Biochemist: The target is the sigma 54 modulation/S30EA-like ribosomal protein from Umezawaea: MRHAGQNVIENVQVSLTSKVPGNARDYAVAKIAPLARYAPGSVDLAAVRLTTTAGRRARPLVVAHARLTVNGAGLNAEVTASTYTEAIDQLHDRMRDLLLKSHD

The starting nanobody, numbered sequentially along its chain, is: EVQLVESGGGLVQAGGSLRLSCAASGSISNADAVGWYRQAPGKQRVVVASILSGDIPLYSNSVKGRFTISRDNAKNTVYLQMNSLKPEDTAVYYCWLITRSKDFYWGQGTQVTVSS

A model of the two together, with the target as the first chain:
Amino acid sequence: MRHAGQNVIENVQVSLTSKVPGNARDYAVAKIAPLARYAPGSVDLAAVRLTTTAGRRARPLVVAHARLTVNGAGLNAEVTASTYTEAIDQLHDRMRDLLLKSHD
Amino acid sequence: EVQLVESGGGLVQAGGSLRLSCAASGSISNADAVGWYRQAPGKQRVVVASILSGDIPLYSNSVKGRFTISRDNAKNTVYLQMNSLKPEDTAVYYCWLITRSKDFYWGQGTQVTVSS
Repeated sequence: MRHAGQNVIENVQVSLTSKVPGNARDYAVAKIAPLARYAPGSVDLAAVRLTTTAGRRARPLVVAHARLTVNGAGLNAEVTASTYTEAIDQLHDRMRDLLLKSHD
Repeated sequence: EVQLVESGGGLVQAGGSLRLSCAASGSISNADAVGWYRQAPGKQRVVVASILSGDIPLYSNSVKGRFTISRDNAKNTVYLQMNSLKPEDTAVYYCWLITRSKDFYWGQGTQVTVSS
């Protein structure tokens, strides 16, 4: 029997620096919330942080970090990419893989 | 670019039903995801329902069993059937779309007000 079933994470908190476009918040919520489908239990909170950092040749990169609290345990992932959409997509994929591994 | 226009909101008594529609100006058949947010006054937007690739619908616990998301690719329209409405469902509802190229679009929203 599935433990407390939710198909989306309702509590997605996104923090971002002033250099990350504001619409990145909405993209992150839309992309991260469905991760609940992969969780073995309830996901109480997803905390997502988007920042920028200097890349090669002073080209800014986006760093995306997520922490998901699943059955009281934390899962974390961090990725770096050239755009916020790429960073959030990679973060989603990394976290999905962690959640699937946590079933075993 | 894709434009999304929500409709179907309004004032309804608790226990009632509404069907929201979201008309897209372009094809939604290859979308990476489509869905609905809602935003209550003073709160952040939360996802209430989405359809992922492979037509897999997902719901928040607060709406499971009461709301049904669907889409009609021929009409480029996403729907949210909302039954057994509660005052807690009062919010602006936004349709959103993520394209295969990872572009993100949302509409201007439609107000749903549920009176007790």

Structural biologist: The structures and binding outcomes here are all predictions, with no measurements behind them.

Biochemist: Assume P57I is introduced in the binder's CDR2. Is binding predicted to drop?

Structural biologist: No, it's predicted to rise, making this the running best. Pro57 only grazes target Asn7, and Ile57 only grazes target Gly5 and Gln6. Binder Lys64 gains a hydrogen bond to Asn7, so removing the rigid proline may help the neighbouring backbone settle.

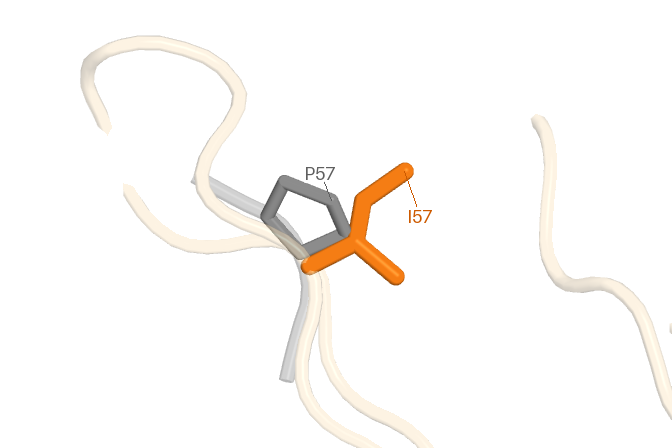
P57I, with the old side chain gray and the new one orange; target residues, blue in other close-ups, are too distant to be drawn. In every panel, a dashed line is a polar contact in that particular model; the text goes by what most predictions agree on, which may be fewer bonds.

Biochemist: Would adding A31V and V34L in CDR1, Y59S in CDR2 and R100P in CDR3 hurt the binder's grip?

Structural biologist: No, predicted binding improves, and all four carry forward. Binder positions 31, 34 and 100 have no lasting target contact before or after, and Ser59 keeps Tyr59's backbone hydrogen bonds to target Gln6 and Val8. The contacts don't explain the gain or single out one replacement.

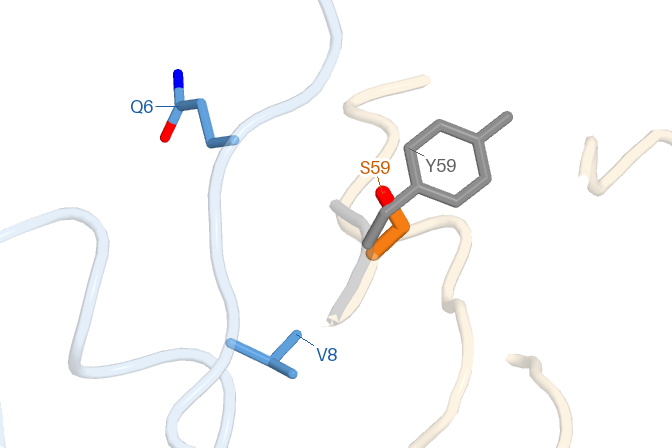
Y59S with target Gln6 and Val8.

Biochemist: Suppose S59Y puts the tyrosine back. What happens to binding?

Structural biologist: Little change is predicted, so Ser59 stays. Tyr59 retains the backbone bond to target Val8, though not to Gln6. That suggests the previous round's gain comes from among the other three replacements.

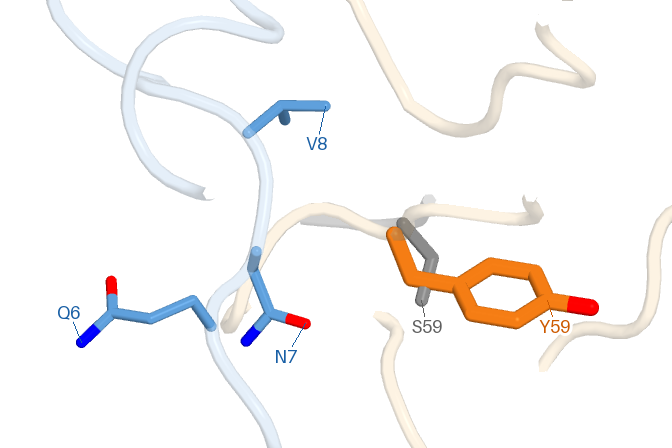
S59Y with target Gln6, Asn7 and Val8.

Biochemist: Assume L58I is made next door. Is binding predicted to fall?

Structural biologist: No, it's predicted to stay level, and Leu58 remains. Leucine rests against target Gln6, Val8, Pro34 and Arg37. Isoleucine keeps only Val8 and Pro34, and binder Ser59 loses its backbone bond to Val8. Covering those nonpolar residues may be the main job here.

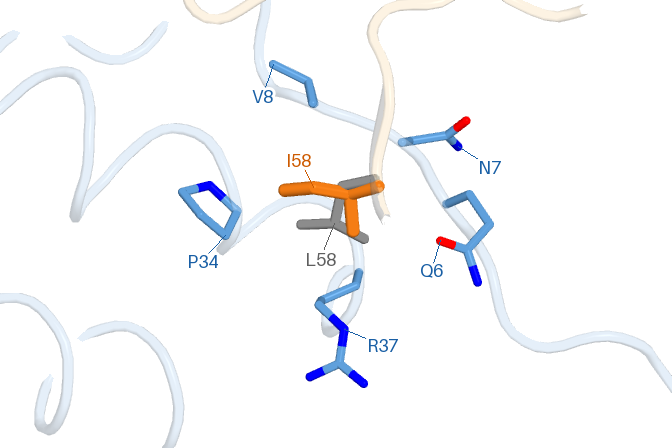
L58I with target Gln6, Asn7, Val8, Pro34 and Arg37.

Biochemist: Would A33S, in CDR1, loosen the binder's hold?

Structural biologist: No, it's expected to strengthen it, and it joins the running best. Neither alanine nor serine makes a persistent target contact, and binder Ser59 loses its backbone bond to target Val8, so the contacts leave this gain unexplained.

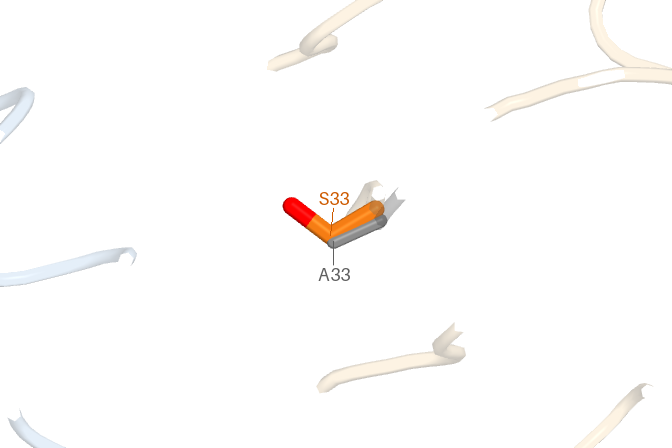
A33S, with no target residue near enough to be drawn.

Biochemist: Suppose L58F and S59L in CDR2 come with I98L and F104Q in CDR3. What happens?

Structural biologist: Predicted binding weakens greatly, and the set is dropped. In the running best, binder Leu58 meets target Val8, Pro34 and Arg37, while binder Ser59 hardly reaches the target. Binder Ile98 lies against target Tyr27 and Lys31, and binder Phe104 against target Asp26 and Tyr27. The variant can't be placed reliably, so this round can't assign blame.

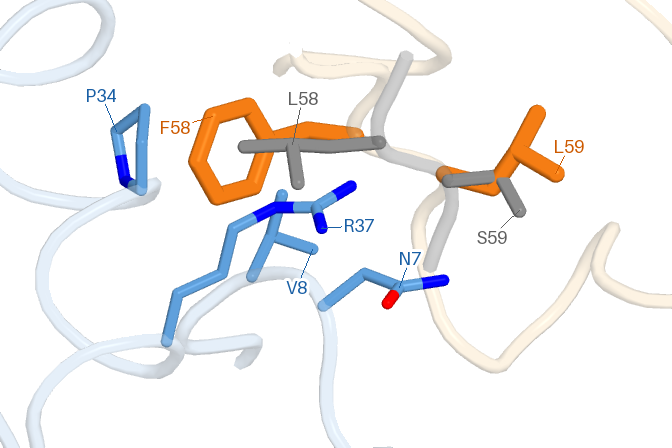
L58F and S59L with target Asn7, Val8, Pro34 and Arg37.

Biochemist: Assume W96F goes into CDR3. Is binding predicted to drop?

Structural biologist: No, it's predicted to hold level, so Trp96 stays. Either ring sits against target Ala30, suggesting that the smaller one suffices. At target Val8, binder Ser59 regains its backbone bond while binder Val47 loses its packing.

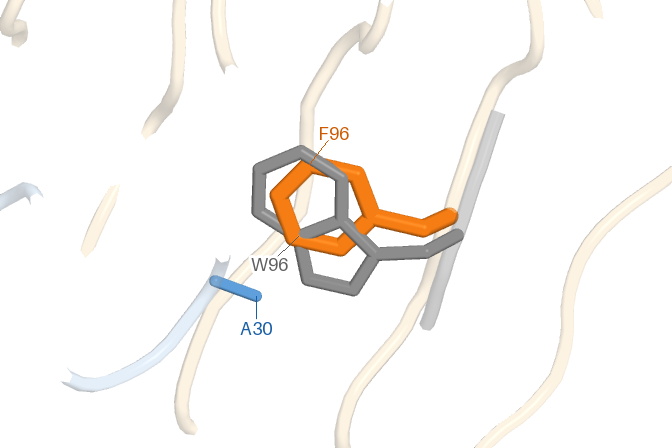
W96F with target Ala30.

Biochemist: Would the S59A variant hurt the grip?

Structural biologist: No, modelled binding holds steady, and the running best stands. Ser59 brushes target Asn7 and Val8, whereas Ala59 forms a backbone hydrogen bond with target Gln6. Such bonds need no particular side chain, which may be why alanine, serine and tyrosine fare alike.

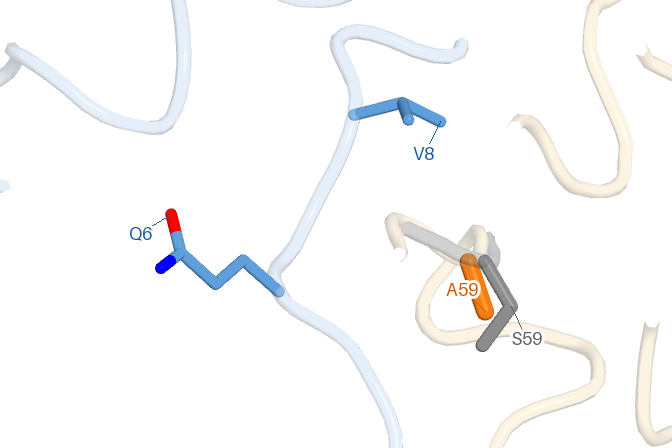
S59A with target Gln6 and Val8.

Biochemist: Suppose F104Q is introduced alone. What becomes of binding?

Structural biologist: It's predicted to weaken sharply, so Phe104 stays. Its ring lies against Asp26 and Tyr27 on a target helix, and with glutamine no dependable bound arrangement emerges. A polar amide probably can't replace that nonpolar surface. This alone could account for the earlier combined loss, though it doesn't clear the other replacements.

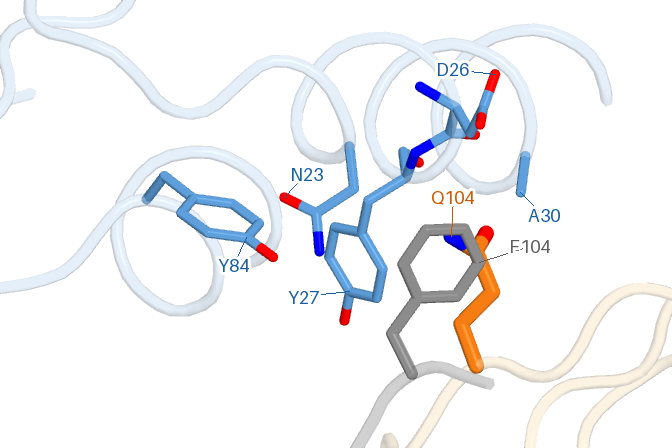
F104Q with target Asn23, Asp26, Tyr27, Ala30 and Tyr84.

Biochemist: Assume V31A, D55G, S59Y and K102G are made together. Is binding predicted to drop?

Structural biologist: Yes, a drop is predicted, and none is kept. Binder Lys102, although near the target's positive Lys31, forms a salt bridge with target Asp89. Glycine gives that up and merely skims target Tyr27 and Thr85. Binder positions 31 and 55 have no steady contact either way, while Tyr59 gains packing with target Gly5 and backbone bonds to Gln6 and Val8.

Elsewhere, binder Ser60 loses its hydrogen bond to target Glu10, and binder Ile98 leaves Lys31. Binder Tyr37 gains a hydrogen bond to target Asp26, and binder Arg45 comes against the like-charged target Arg25. The lost salt bridge is a plausible cause, but it isn't isolated.

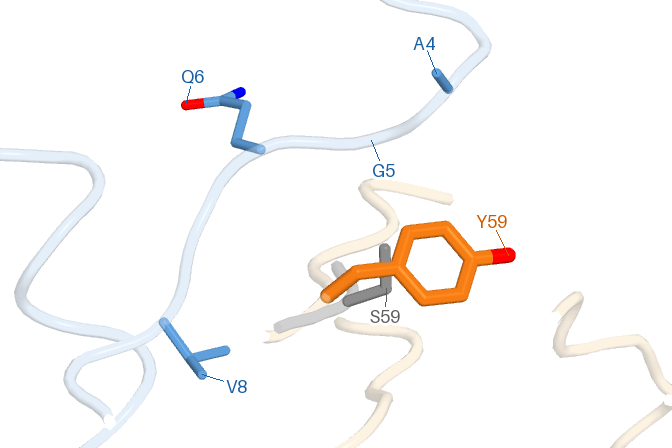
S59Y with target Ala4, Gly5, Gln6 and Val8.

Biochemist: Would L52F, in CDR2, hurt the binder's hold?

Structural biologist: Yes, it's predicted to weaken it greatly, so Leu52 remains. Both side chains contact target Pro34, and binder Ser59 even recovers its backbone bond to target Val8. The contacts don't explain the loss, though the larger, rigid ring may fit poorly against this helix.

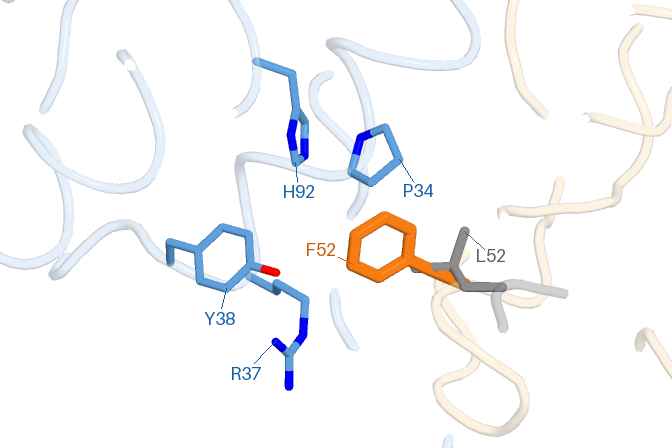
L52F with target Pro34, Arg37, Tyr38 and His92.

Biochemist: Suppose I56E is introduced in the same loop. What happens?

Structural biologist: Little changes in the prediction, and Ile56 stays. Packing against target Arg37 gives way to a salt bridge with it. At an exposed site, the attraction may just repay the lost packing and the cost of stripping water from the charges.

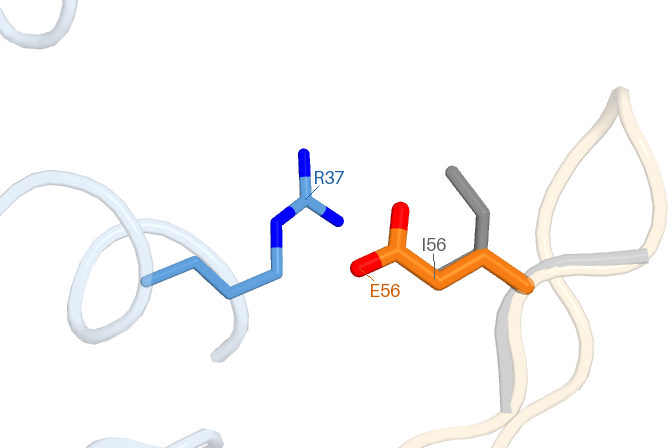
I56E with target Arg37.

Biochemist: Assume D32V, I56T, S59A and F104S come together. Is binding predicted to fall?

Structural biologist: Yes, it's predicted to fall steeply, and the running best stands. Binder Asp32 has a salt bridge to target Lys31, which valine only grazes. Thr56 scarcely reaches target Arg37, where isoleucine packs, and binder position 59 stays marginal. Ser104 trades the ring's packing on target Asp26 and Tyr27 for faint contact with Asn23 and Asp26.

In the binder's framework, Tyr37 and Arg45 lose packing on target Asp26, as does Val47 on target Val29. New contacts from binder Ile98 to target Ala30 and binder Lys102 to target Tyr27 don't compensate. Given F104Q, I suspect F104S, but the others may contribute.

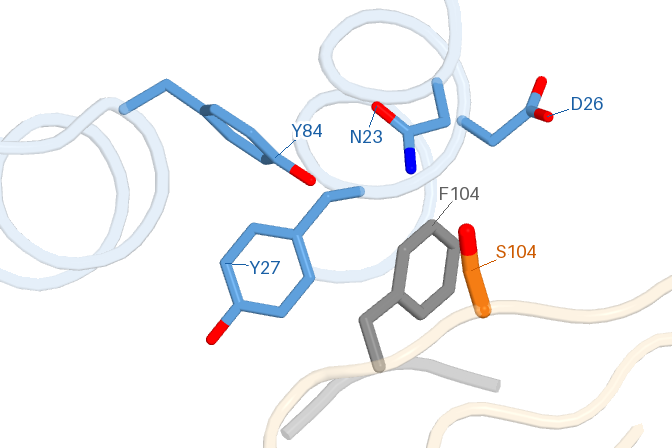
F104S with target Asn23, Asp26, Tyr27 and Tyr84.

Biochemist: Would a variant with D32L, L52F, I56L and I98E hurt the grip?

Structural biologist: Yes, predicted binding is far weaker, and it's discarded. The original residues supply the salt bridge to target Lys31 and packing on target Pro34, Arg37, Tyr27 and Lys31. No trustworthy complex shows what replaces these. L52F is damaging alone, and a charge at binder position 98 could add to the cost.

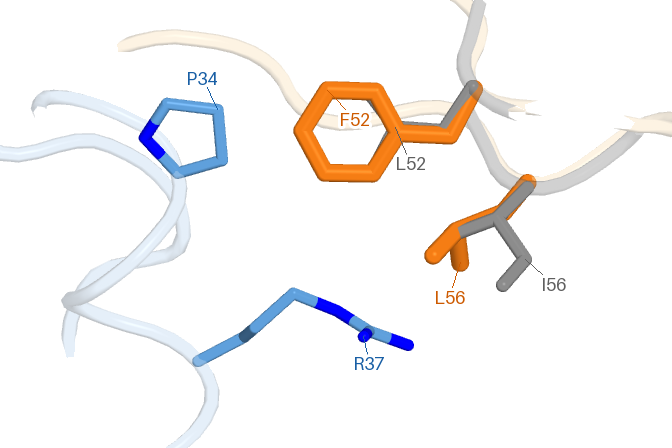
L52F and I56L, laid onto the earlier design's pose, with target Pro34 and Arg37.

Biochemist: Suppose F104L is introduced. What happens to binding?

Structural biologist: Little change is expected, and Phe104 stays. Leucine keeps the packing against target Asp26 and Tyr27, suggesting that nonpolar bulk matters more than aromaticity. Binder Lys102 shifts its packing from target Asp89 to Tyr27 and Thr85, and binder Trp106 picks up target Asp26.

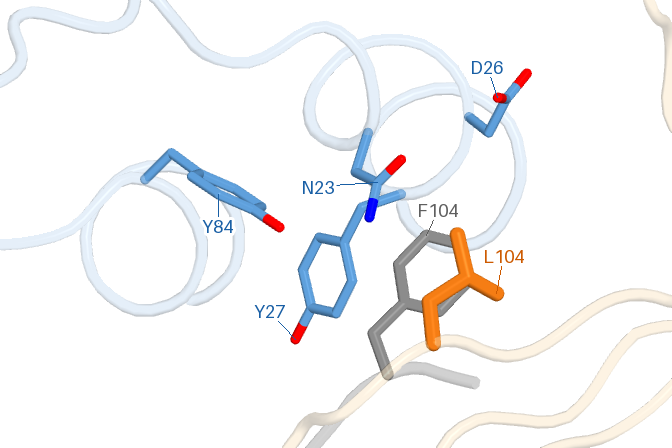
F104L with target Asn23, Asp26, Tyr27 and Tyr84.

Biochemist: Assume L58Q is introduced. Is binding predicted to drop?

Structural biologist: Yes, it's predicted to drop, so Leu58 remains. Glutamine still meets target Val8 and Pro34 and adds hydrogen bonds to the backbone of Asn7 and Pro34, but loses Arg37. Binder Ser60 and the backbone of Ser62 also lose hydrogen bonds to target Glu10. Since isoleucine gives up Arg37 harmlessly, the likelier costs are polarity on a nonpolar patch and those Glu10 bonds.

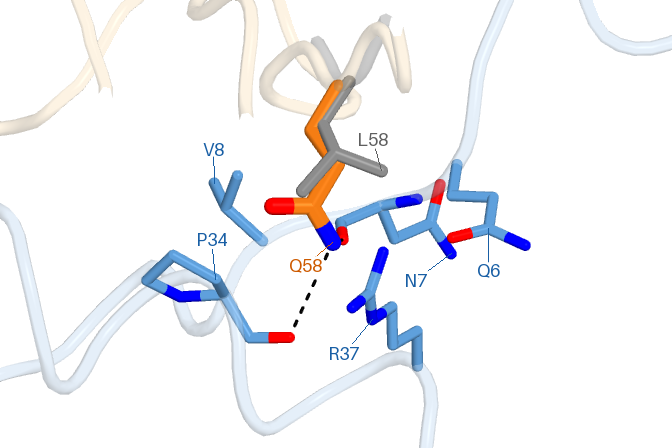
L58Q with target Gln6, Asn7, Val8, Pro34 and Arg37.

Biochemist: Would F104K loosen the binder's grip?

Structural biologist: Yes, severely in the prediction, and it isn't kept. Phenylalanine's packing on target Asp26 and Tyr27 gives way to a complex too uncertain to read. Lysine might seem a partner for Asp26, but its charge apparently can't stand in for a hydrophobic side chain.

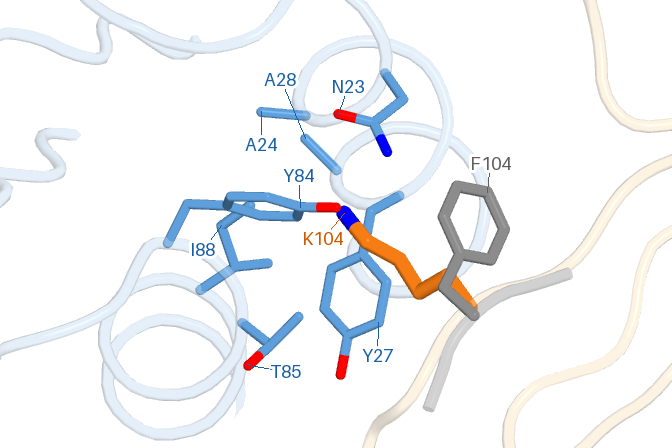
F104K, laid onto the earlier design's pose, with target residues including Asn23, Tyr27, Tyr84 and Thr85.

Biochemist: Which design is best overall?

Structural biologist: The one carrying A31V, A33S, V34L, P57I, Y59S and R100P, predicted to bind far better than the start: EVQLVESGGGLVQAGGSLRLSCAASGSISNVDSLGWYRQAPGKQRVVVASILSGDIILSSNSVKGRFTISRDNAKNTVYLQMNSLKPEDTAVYYCWLITPSKDFYWGQGTQVTVSS

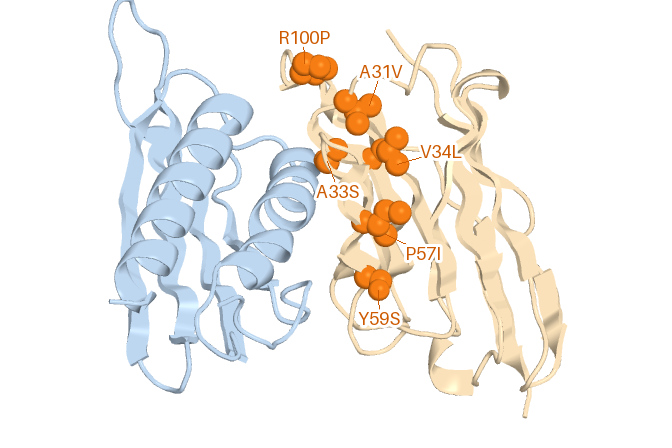
The whole final complex, with the target pale blue, the binder pale orange and side chains that differ from the start as orange spheres.

Biochemist: What does this target want from a binder?

Structural biologist: The predictions favor nonpolar coverage of the target helix spanning Asp26 to Arg37. On the binder, that means phenylalanine or leucine at 104, leucine at 52, leucine or isoleucine at 58, and tryptophan or phenylalanine at 96, alongside Ile98 and framework Tyr37 and Val47.

Polar contacts surround this patch, though none is tested alone. Binder Asp32, Arg45 and Lys102 pair with target Lys31, Asp26 and Asp89 respectively, and binder residues 60 to 62 hydrogen-bond to target Glu10. Binder position 56 accepts isoleucine or glutamate, and 59 accepts serine, alanine or tyrosine.

The predicted gains come from positions with little side-chain contact, perhaps through loop shape. The predictions therefore favor varying those while keeping the central packing, and avoiding polar or charged residues at 104, phenylalanine at 52 and glutamine at 58.